Designing a Minibinder Against a Histidine Phosphatase Family Protein

The target is a histidine phosphatase family protein from Glycomyces.

Target sequence: MPMLEIRRHSKRSGDEAVHLSQEGVELARWAGTLMGPFEFVASSVAPRARETAIAMGFAVTTELPTLQNVNAFLAESQSAAYDVGAPFTRLARLVHRRGSAVCDYSYALAGQWSGLLAKLSPGDSGMIIGHGGHLECALIALFPDADYDEWGNLFDYMEGARLHYDSASGKFHDFEIVRM
Starting minibinder, the first template: MRRLTRDDLAFIRMILDHLDGSEGIGDLEAFRRTRSRMRAAIRRADDGDEDAFEEIARLFDELKEAV

Folding the sequences together gives this model.
């Protein structure tokens, strides 16, 4: 069964910094220990995402463009900031709102991930370095019937999941959340 | 402005993190400046400064105007 490792990029040197901090490099290096090999290593175009993969010990083989509508995302997510429930459950409500920009974006990301795994042989693995919020949205889209209260906190730096792909069904069968 | 809980602040922080990878921003300098002020206000709110709650809401509207 092919496997997908998804991870949020590591720590930056400041809120608007372009590059990883030294602490961020060390965290990424530690997280990459005993991982791989991967048939592909994907990142966004952001330097912090690419640098995370490199610090983990892997060359980036693929870039994945951002697909979101920023204006619509802000408008849709702002009201959820004052909703009830844990953050993963609030985000799931946005992802499940059919016709919304968050829903469309989340399912587009999930489709990109499925397309990448459809090309892998059994026993092969791939990795994606992404961003907070993005990874959670796609994960929710892939598991629309989950109990999101049990997923814990939103992903911190270097956190994410390991997803297991069923080539026969063309769907992700299961996953494990990875904490640091 | 109503009291923001830790879950509220965590969700707002996720929104800002989500936007870190965004491109095609209309006024990028205003967007980045507003986002930075919003993160600082979230830190103040986490530290119990309730004046930050109204500031977060105002900065949210400014952030939307910058895109």
């Amino acid at each position: 069964m092919p496997m997908l490792e998804i991870r949020r990029h590591s720590k930056r040197s400041g809120d608007e910094a372009v590059h990883l901090s030294q602490e961020g490099v060390e965290l990424a290096r530690w997280a990459g220990t005993l991982m791989g090999p991967f048939e592909f290593v994907a990142s966004s175009v952001a330097p912090r995402a690419r640098e995370t993969a490199i610090a983990m010990g892997f060359a980036v083989t693929t870039e994945l463009p951002t697909l979101q509508n920023v204006n619509a995302f802000l408008a849709e997510s702002q009201s959820a900031a004052y909703d009830v429930g844990a953050p993963f459950t609030r985000l799931a409500r946005l992802v499940h709102r059919r016709g919304s920009a968050v829903c469309d974006y989340s399912y587009a990301l999930a489709g990109q991930w499925s397309g990448l795994l459809a090309k892998l042989s059994p026993g092969d693995s791939g990795m994606i370095i992404g961003h907070g919020g993005h990874l959670e949205c796609a994960l929710i889209a892939l598991f629309p019937d989950a109990d999101y209260d049990e997923w814990g906190n939103l992903f911190d730096y270097m956190e994410g999941a390991r997803l297991h792909y069923d080539s026969a069904s063309g769907k992700f069968h299961d996953f494990e959340i990875v904490r640091m | 402005m109503r009291r923001l809980t830790r879950d509220d602040l965590a969700f707002i922080r996720m929104i800002l993190d989500h936007l870190d990878g965004s491109e095609g921003i209309g006024d990028l300098e205003a967007f980045r400046r507003t986002r930075s002020r919003m993160r600082a206000a979230i830190r103040r709110a986490d530290d119990g400064d309730e004046d930050a709650f109204e500031e977060i809401a105002r900065l949210f509207d400014e952030l939307k105007e910058a895109v």

Every structure and every outcome below is computed by a model, not measured at the bench.

1. What happens when two spots on the binder's first helix change together, D8E and M14Y? In the template, D8 forms a salt bridge with the target's R90, and M14 packs against the target's L91, G133 and L154. The pair is predicted to impair binding severely, so the template stays. The model no longer settles on a reliable placement for the binder, which leaves no new contacts to read. E8 keeps the negative charge but is longer, and Y14 is bulkier than methionine; either could be at fault.

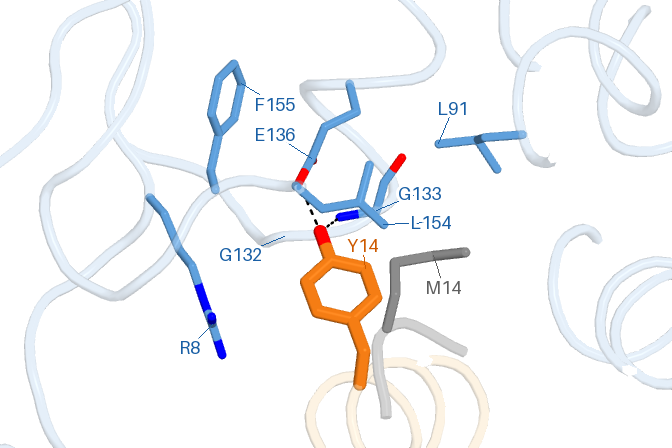
M14Y, with the old side chain in gray, the new one in orange and target residues, including L91, G133 and L154, in blue. The close-ups each come from a single predicted structure, whose polar contacts are dashed; the text goes by what most predictions agree on, which may be fewer bonds.

2. Can the binder use more bulk at two places at once? A10I enlarges a first-helix alanine that only grazes the target's P87 and L154. L63Y, on the third helix, replaces a leucine packed on the target's L74. Predicted affinity is lower, and the template is kept. Yet the new residues do make contacts: I10 packs on P87 and L154, while Y63 keeps L74 and adds an H-bond to N71. The losses lie elsewhere, among them the salt bridge between the binder's R35 and the target's E16. Perhaps the added bulk shifts the binder slightly; the trial cannot say which edit matters more.

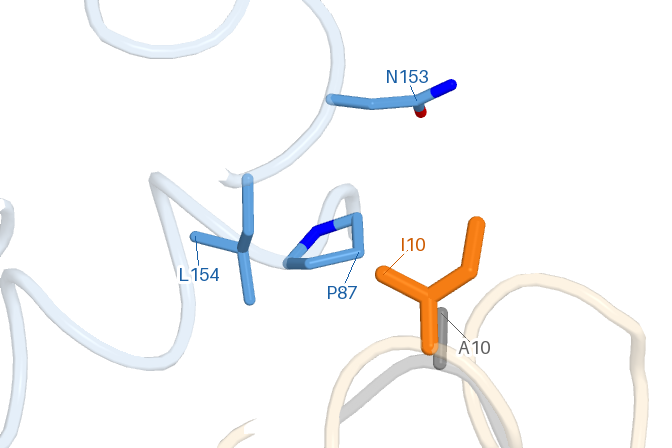
A10I beside the target's P87, N153 and L154.

3. If tyrosine is one aromatic choice at position 14, what about a larger one? This trial tests M14W alongside K64E. M14 still packs on the target's L91, G133 and L154; K64, on the third helix, packs on L74 and H-bonds to Q78. The pair is predicted to bind much more weakly, and the template does not change. W14 holds all of methionine's contacts and adds G132, but E64 scarcely reaches L74 and A75. Losing the lysine's H-bond may contribute, though the contacts do not account for so large a drop.

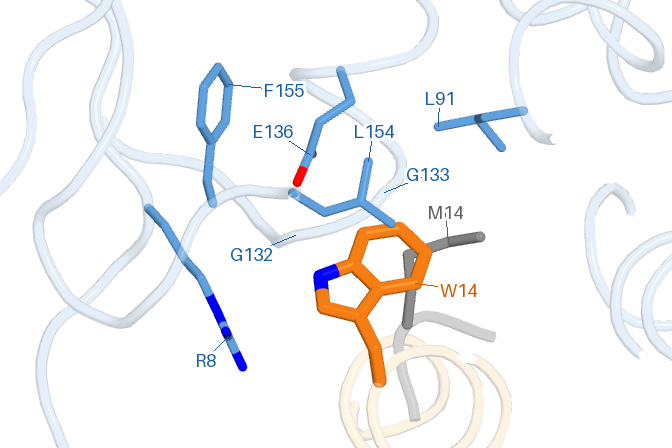
M14W among target residues that include L91, G132, G133 and L154.

4. Does position 8 need its charge? D8I swaps the aspartate that pairs with the target's R90 for a nonpolar side chain, and I25L makes a modest change in a binder loop, where I25 packs on the target's V70. The model predicts weaker binding, so both edits are dropped. L25 still packs on V70. I8 turns to Y82 instead, and the salt bridge is gone, as is the packing of the binder's L4 on Y82 and D7 on P87. A likely reason is that isoleucine cannot answer the positive charge of R90.

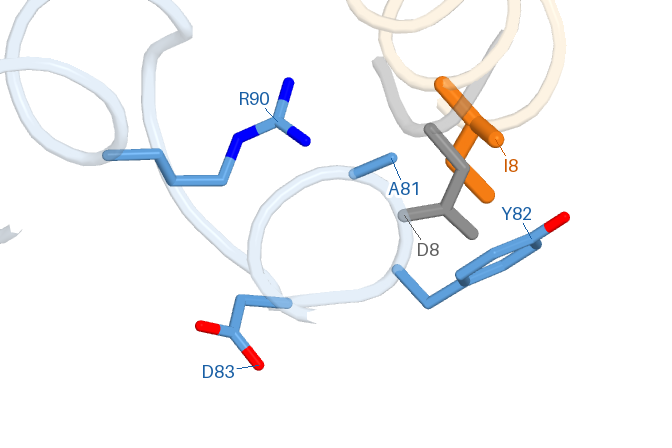
D8I near the target's A81, Y82, D83 and R90.

5. What if a richly bonded histidine gives way to a small nonpolar residue? H18V alters a first-helix residue that packs on several target residues, F73 and H134 among them, and H-bonds to Q68, G132 and H134. K64P joins it, replacing the lysine that packs on L74 and H-bonds to Q78. This pair is predicted to improve binding, and V18 and P64 enter the template. V18 keeps its packing on F73, G133 and H134, and its backbone still H-bonds to H134; P64 packs on L74 and Q78. Counting H-bonds would not have foretold this. Possibly compact, uncharged side chains suit the nonpolar surfaces of F73 and L74, but the two edits cannot be told apart.

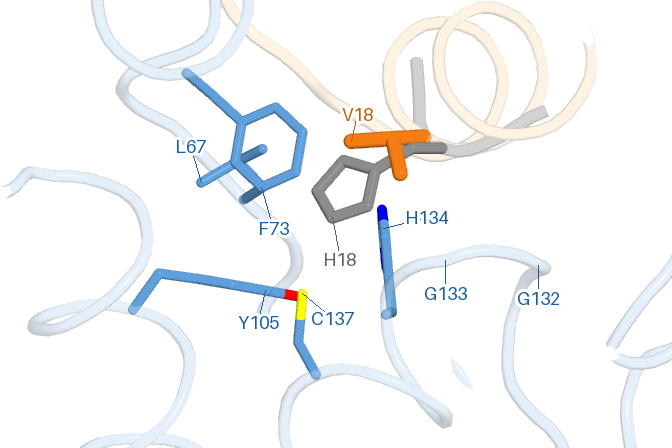
H18V with target residues that include F73, G132, G133 and H134.

6. How do a flexible side chain and a charged one fare? I15M is on the first helix, where I15 packs on the target's S77. L63K is on the third, where L63 packs on L74. Together they are predicted to impair binding badly, and the template stands. M15 actually gains neighbors, packing on L74, S77 and Q78, whereas K63 has no steady contact with the target. Lysine's charge is probably a poor match for nonpolar L74, though I15M may share the blame.

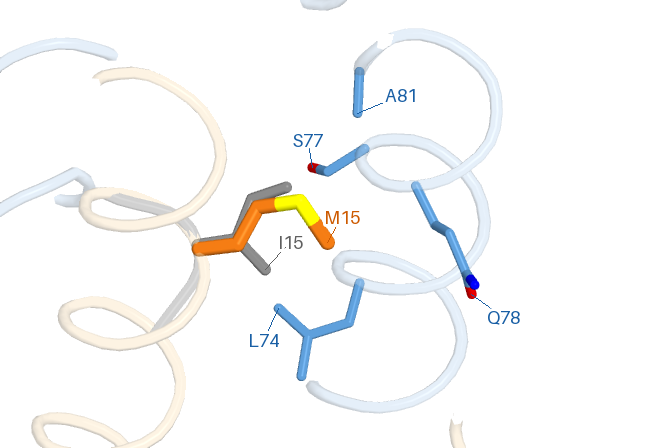
I15M beside the target's L74, S77, Q78 and A81.

7. Valine now sits at position 18, so would a slightly larger nonpolar residue do as well? V18L is tried with R39S. V18 packs on the target's F73, G133 and H134; R39, on the second helix, packs on D15 but lies close to R12, which carries the same charge. Predicted affinity is much lower, and the template remains. L18 keeps valine's contacts and gains a backbone H-bond with G132, and S39 H-bonds to D15. Meanwhile, the binder's R35 and R43 lose their salt bridges with the target's E16 and D15. Losing two pairs of opposite charges is a plausible cost, but neither edit can be singled out.

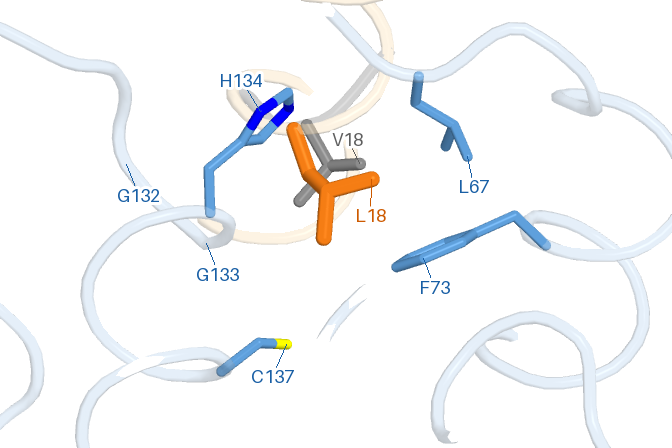
V18L near target residues that include F73, G132, G133 and H134.

8. What becomes of the first helix if two of its acids turn nonpolar? D8W removes the partner of the target's R90. D17L removes a side chain that forms a salt bridge with R8 and packs on G132. The computed result is about level with the template, which is retained. W8 packs on Y82, and L17 packs on G132 and G133. L17 cannot pair with R8, but the binder's neighboring D7 now forms a salt bridge with R90. That replacement may help to balance the losses.

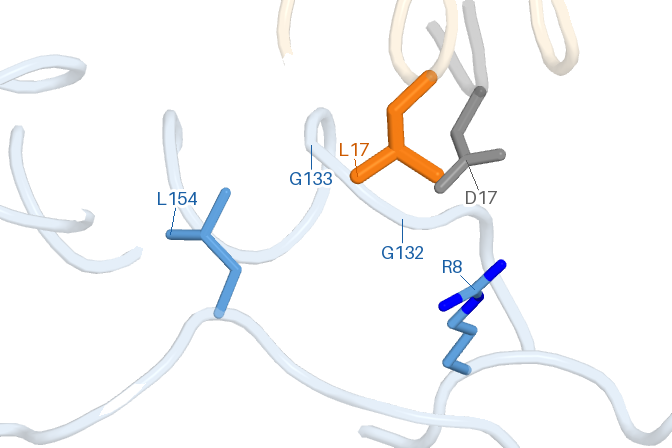
D17L beside the target's R8, G132, G133 and L154.

9. Is leucine at position 63 interchangeable with its isomer? L63I tests this while M1S trims the binder's first residue. M1 packs on the target's Y82, and L63 on L74. The pair is predicted to bind more weakly, so the template carries on. Both new residues still touch the same partners. What disappears is elsewhere: the binder's E23 loses an H-bond to T66, R35 its salt bridge with E16, and F60 its packing on Y82. The contacts at the edited positions do not explain the result.

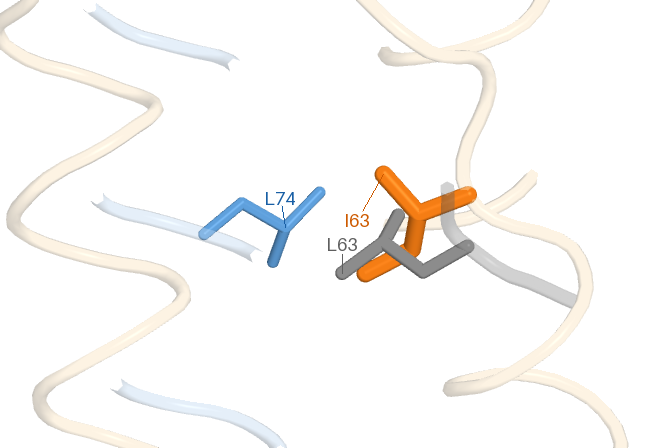
L63I against the target's L74.

10. Suppose both edits trade one nonpolar residue for another: M1I, at a terminus packed on the target's Y82, and P64L, where P64 packs on L74 and Q78. What then? Predicted affinity barely moves, and the template keeps its place. I1 still packs on Y82, while L64 keeps L74 and exchanges Q78 for A75. Contacts come and go elsewhere, with the binder's D61 gaining an H-bond to Q78 as E23 loses one to T66. Keeping both sites nonpolar probably explains why so little changes.

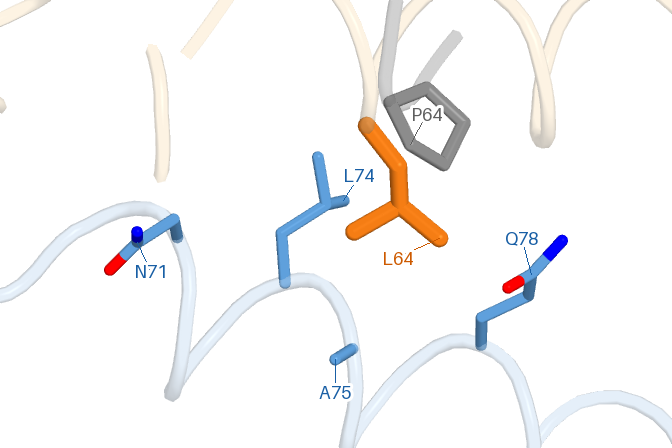
P64L near the target's N71, L74, A75 and Q78.

11. Can position 63 be polar without being charged? L63N asks this of the leucine packed on the target's L74. With it comes A40G, at a second-helix site that has no steady contact with the target. Binding is predicted to be weaker, and the template is unchanged. N63 makes no steady contact, and G40 merely brushes D15. Asparagine is polar, which likely makes it a poor partner for L74, though the glycine's part cannot be excluded.

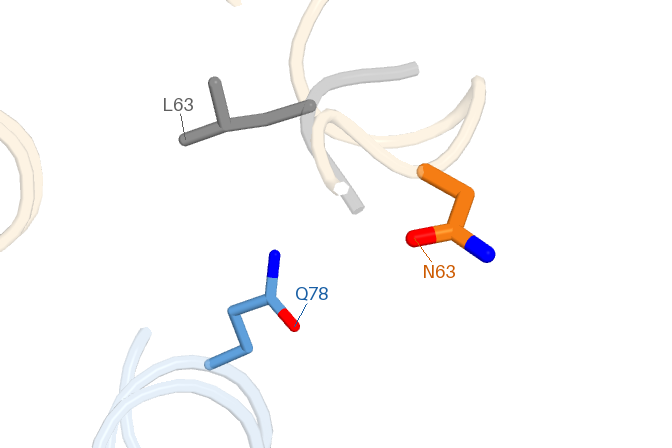
L63N near the target's Q78, with the old binder laid onto the new pose.

12. What if a positive charge is weakened and a negative one introduced? R43H, on the second helix, replaces an arginine in a salt bridge with the target's D15. V67D, near the binder's end, replaces a valine packed on V70, N71 and L74. The model predicts a large loss of affinity, and the template holds. H43 has no steady contact, D67 only skims N71, and the binder's P64 loses its packing on L74 and Q78. A charged aspartate is a likely mismatch for V70 and L74, but the lost salt bridge may matter as well.

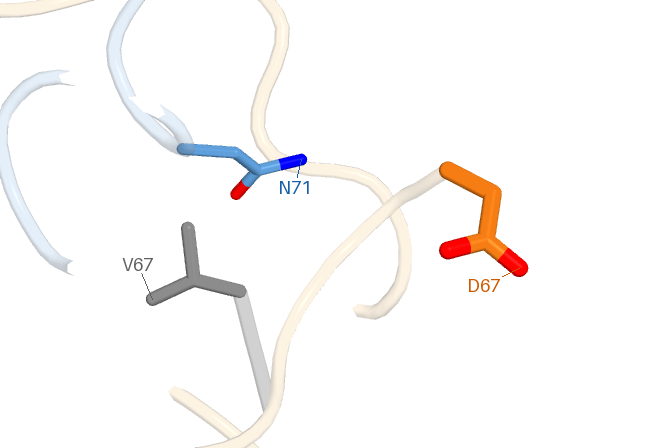
V67D near the target's N71, with the old binder laid onto the new pose.

13. Would a milder change at position 67 be tolerated? V67A keeps the site nonpolar but shrinks the side chain that packs on the target's V70, N71 and L74. M1H is made with it, at the residue packed on Y82. This pair, too, is predicted to impair binding, and the template stays put. H1 still packs on Y82, but A67 hardly reaches N71, and the binder's D7 and F11 both lose P87. Alanine is probably too small to cover what valine covers, although M1H may also play a part.

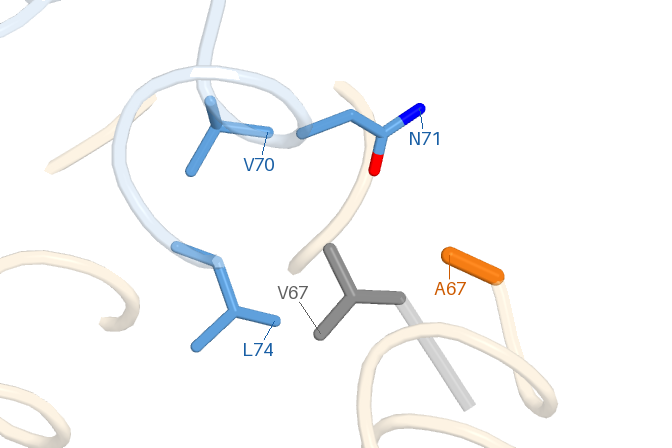
V67A facing the target's V70, N71 and L74.

14. What can an aromatic ring do at position 39? R39Y replaces the arginine that packs on the target's D15 and sits near like-charged R12. D61A trims a third-helix aspartate that lightly touches Q78 and Y82. The pair is predicted to bind more tightly, so Y39 and A61 join the template. Y39 packs on D15, and A61 just grazes Q78. The binder's S36 gains an H-bond to E16 and E23 a backbone H-bond to T66, while R35 loses its salt bridge with E16. Tyrosine may help by offering a broad surface without arginine's charge near R12, but D61A could contribute too.

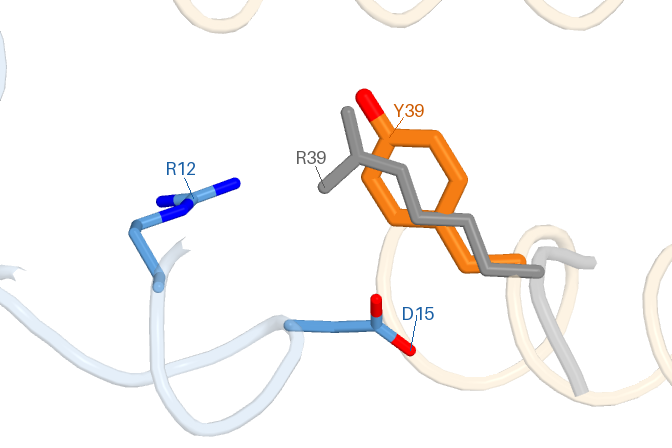
R39Y beside the target's R12 and D15.

15. Can edits matter where the binder does not touch the target? T34I lies on the second helix and F53R on the third, and neither old residue has a steady contact with the target. Predicted affinity is higher, and I34 and R53 are carried forward. The new residues make no steady contact either, and no other contact changes. The interface therefore offers no explanation, and the trial does not show which edit helps.

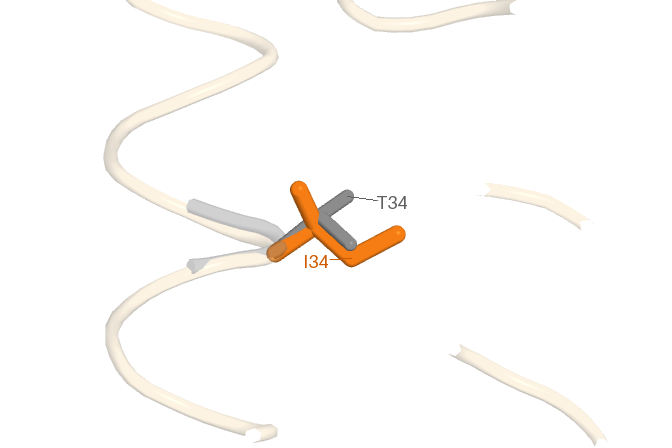
T34I, at a site with no target residue close enough to be drawn.

The template after this trial is the best design overall, predicted to bind far more tightly than the starting one. It carries H18V, K64P, R39Y, D61A, T34I and F53R.

Final design: MRRLTRDDLAFIRMILDVLDGSEGIGDLEAFRRIRSRMYAAIRRADDGDEDAREEIARLFAELPEAV

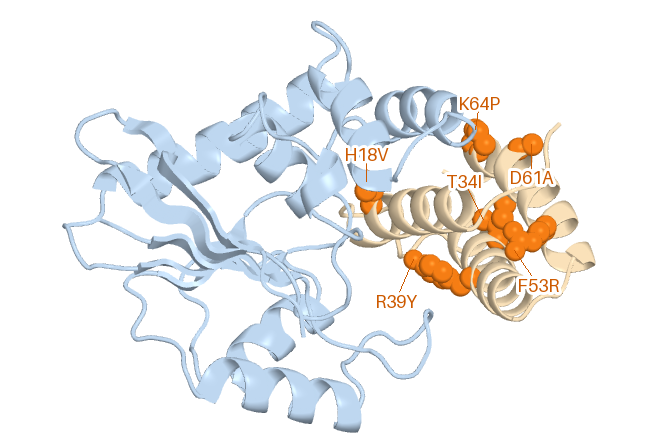
The whole final complex, with the target in pale blue, the binder in pale orange and the side chains that differ from the start as orange spheres.

What does this target want from a binder? The predictions favor a first helix that mixes nonpolar and acidic side chains. F11 and M14 cover a largely nonpolar patch that includes the target's L91, and both aromatic replacements at 14 appear in pairs that do much worse. Compact V18 suits the surface around F73 and H134. D8, D17 and D20 face the positive charges of R90, R8, R12 and R48, although the level result with D8W and D17L warns that no single salt bridge is proven essential.

On the second helix, R43 answers the target's acidic D15, and Y39 packs against that same residue without adding charge near R12. On the third, nonpolar residues are favored beside L74: leucine at 63, where every replacement tried belongs to a losing pair, and proline or leucine at 64.

What is best avoided? Polar or charged side chains facing L74, large rings at 14, and a shrunken or acidic residue at 67, though V67's own contacts fade in the better designs. Since every trial changes two residues at once, these are leanings, and single edits would be the way to test them.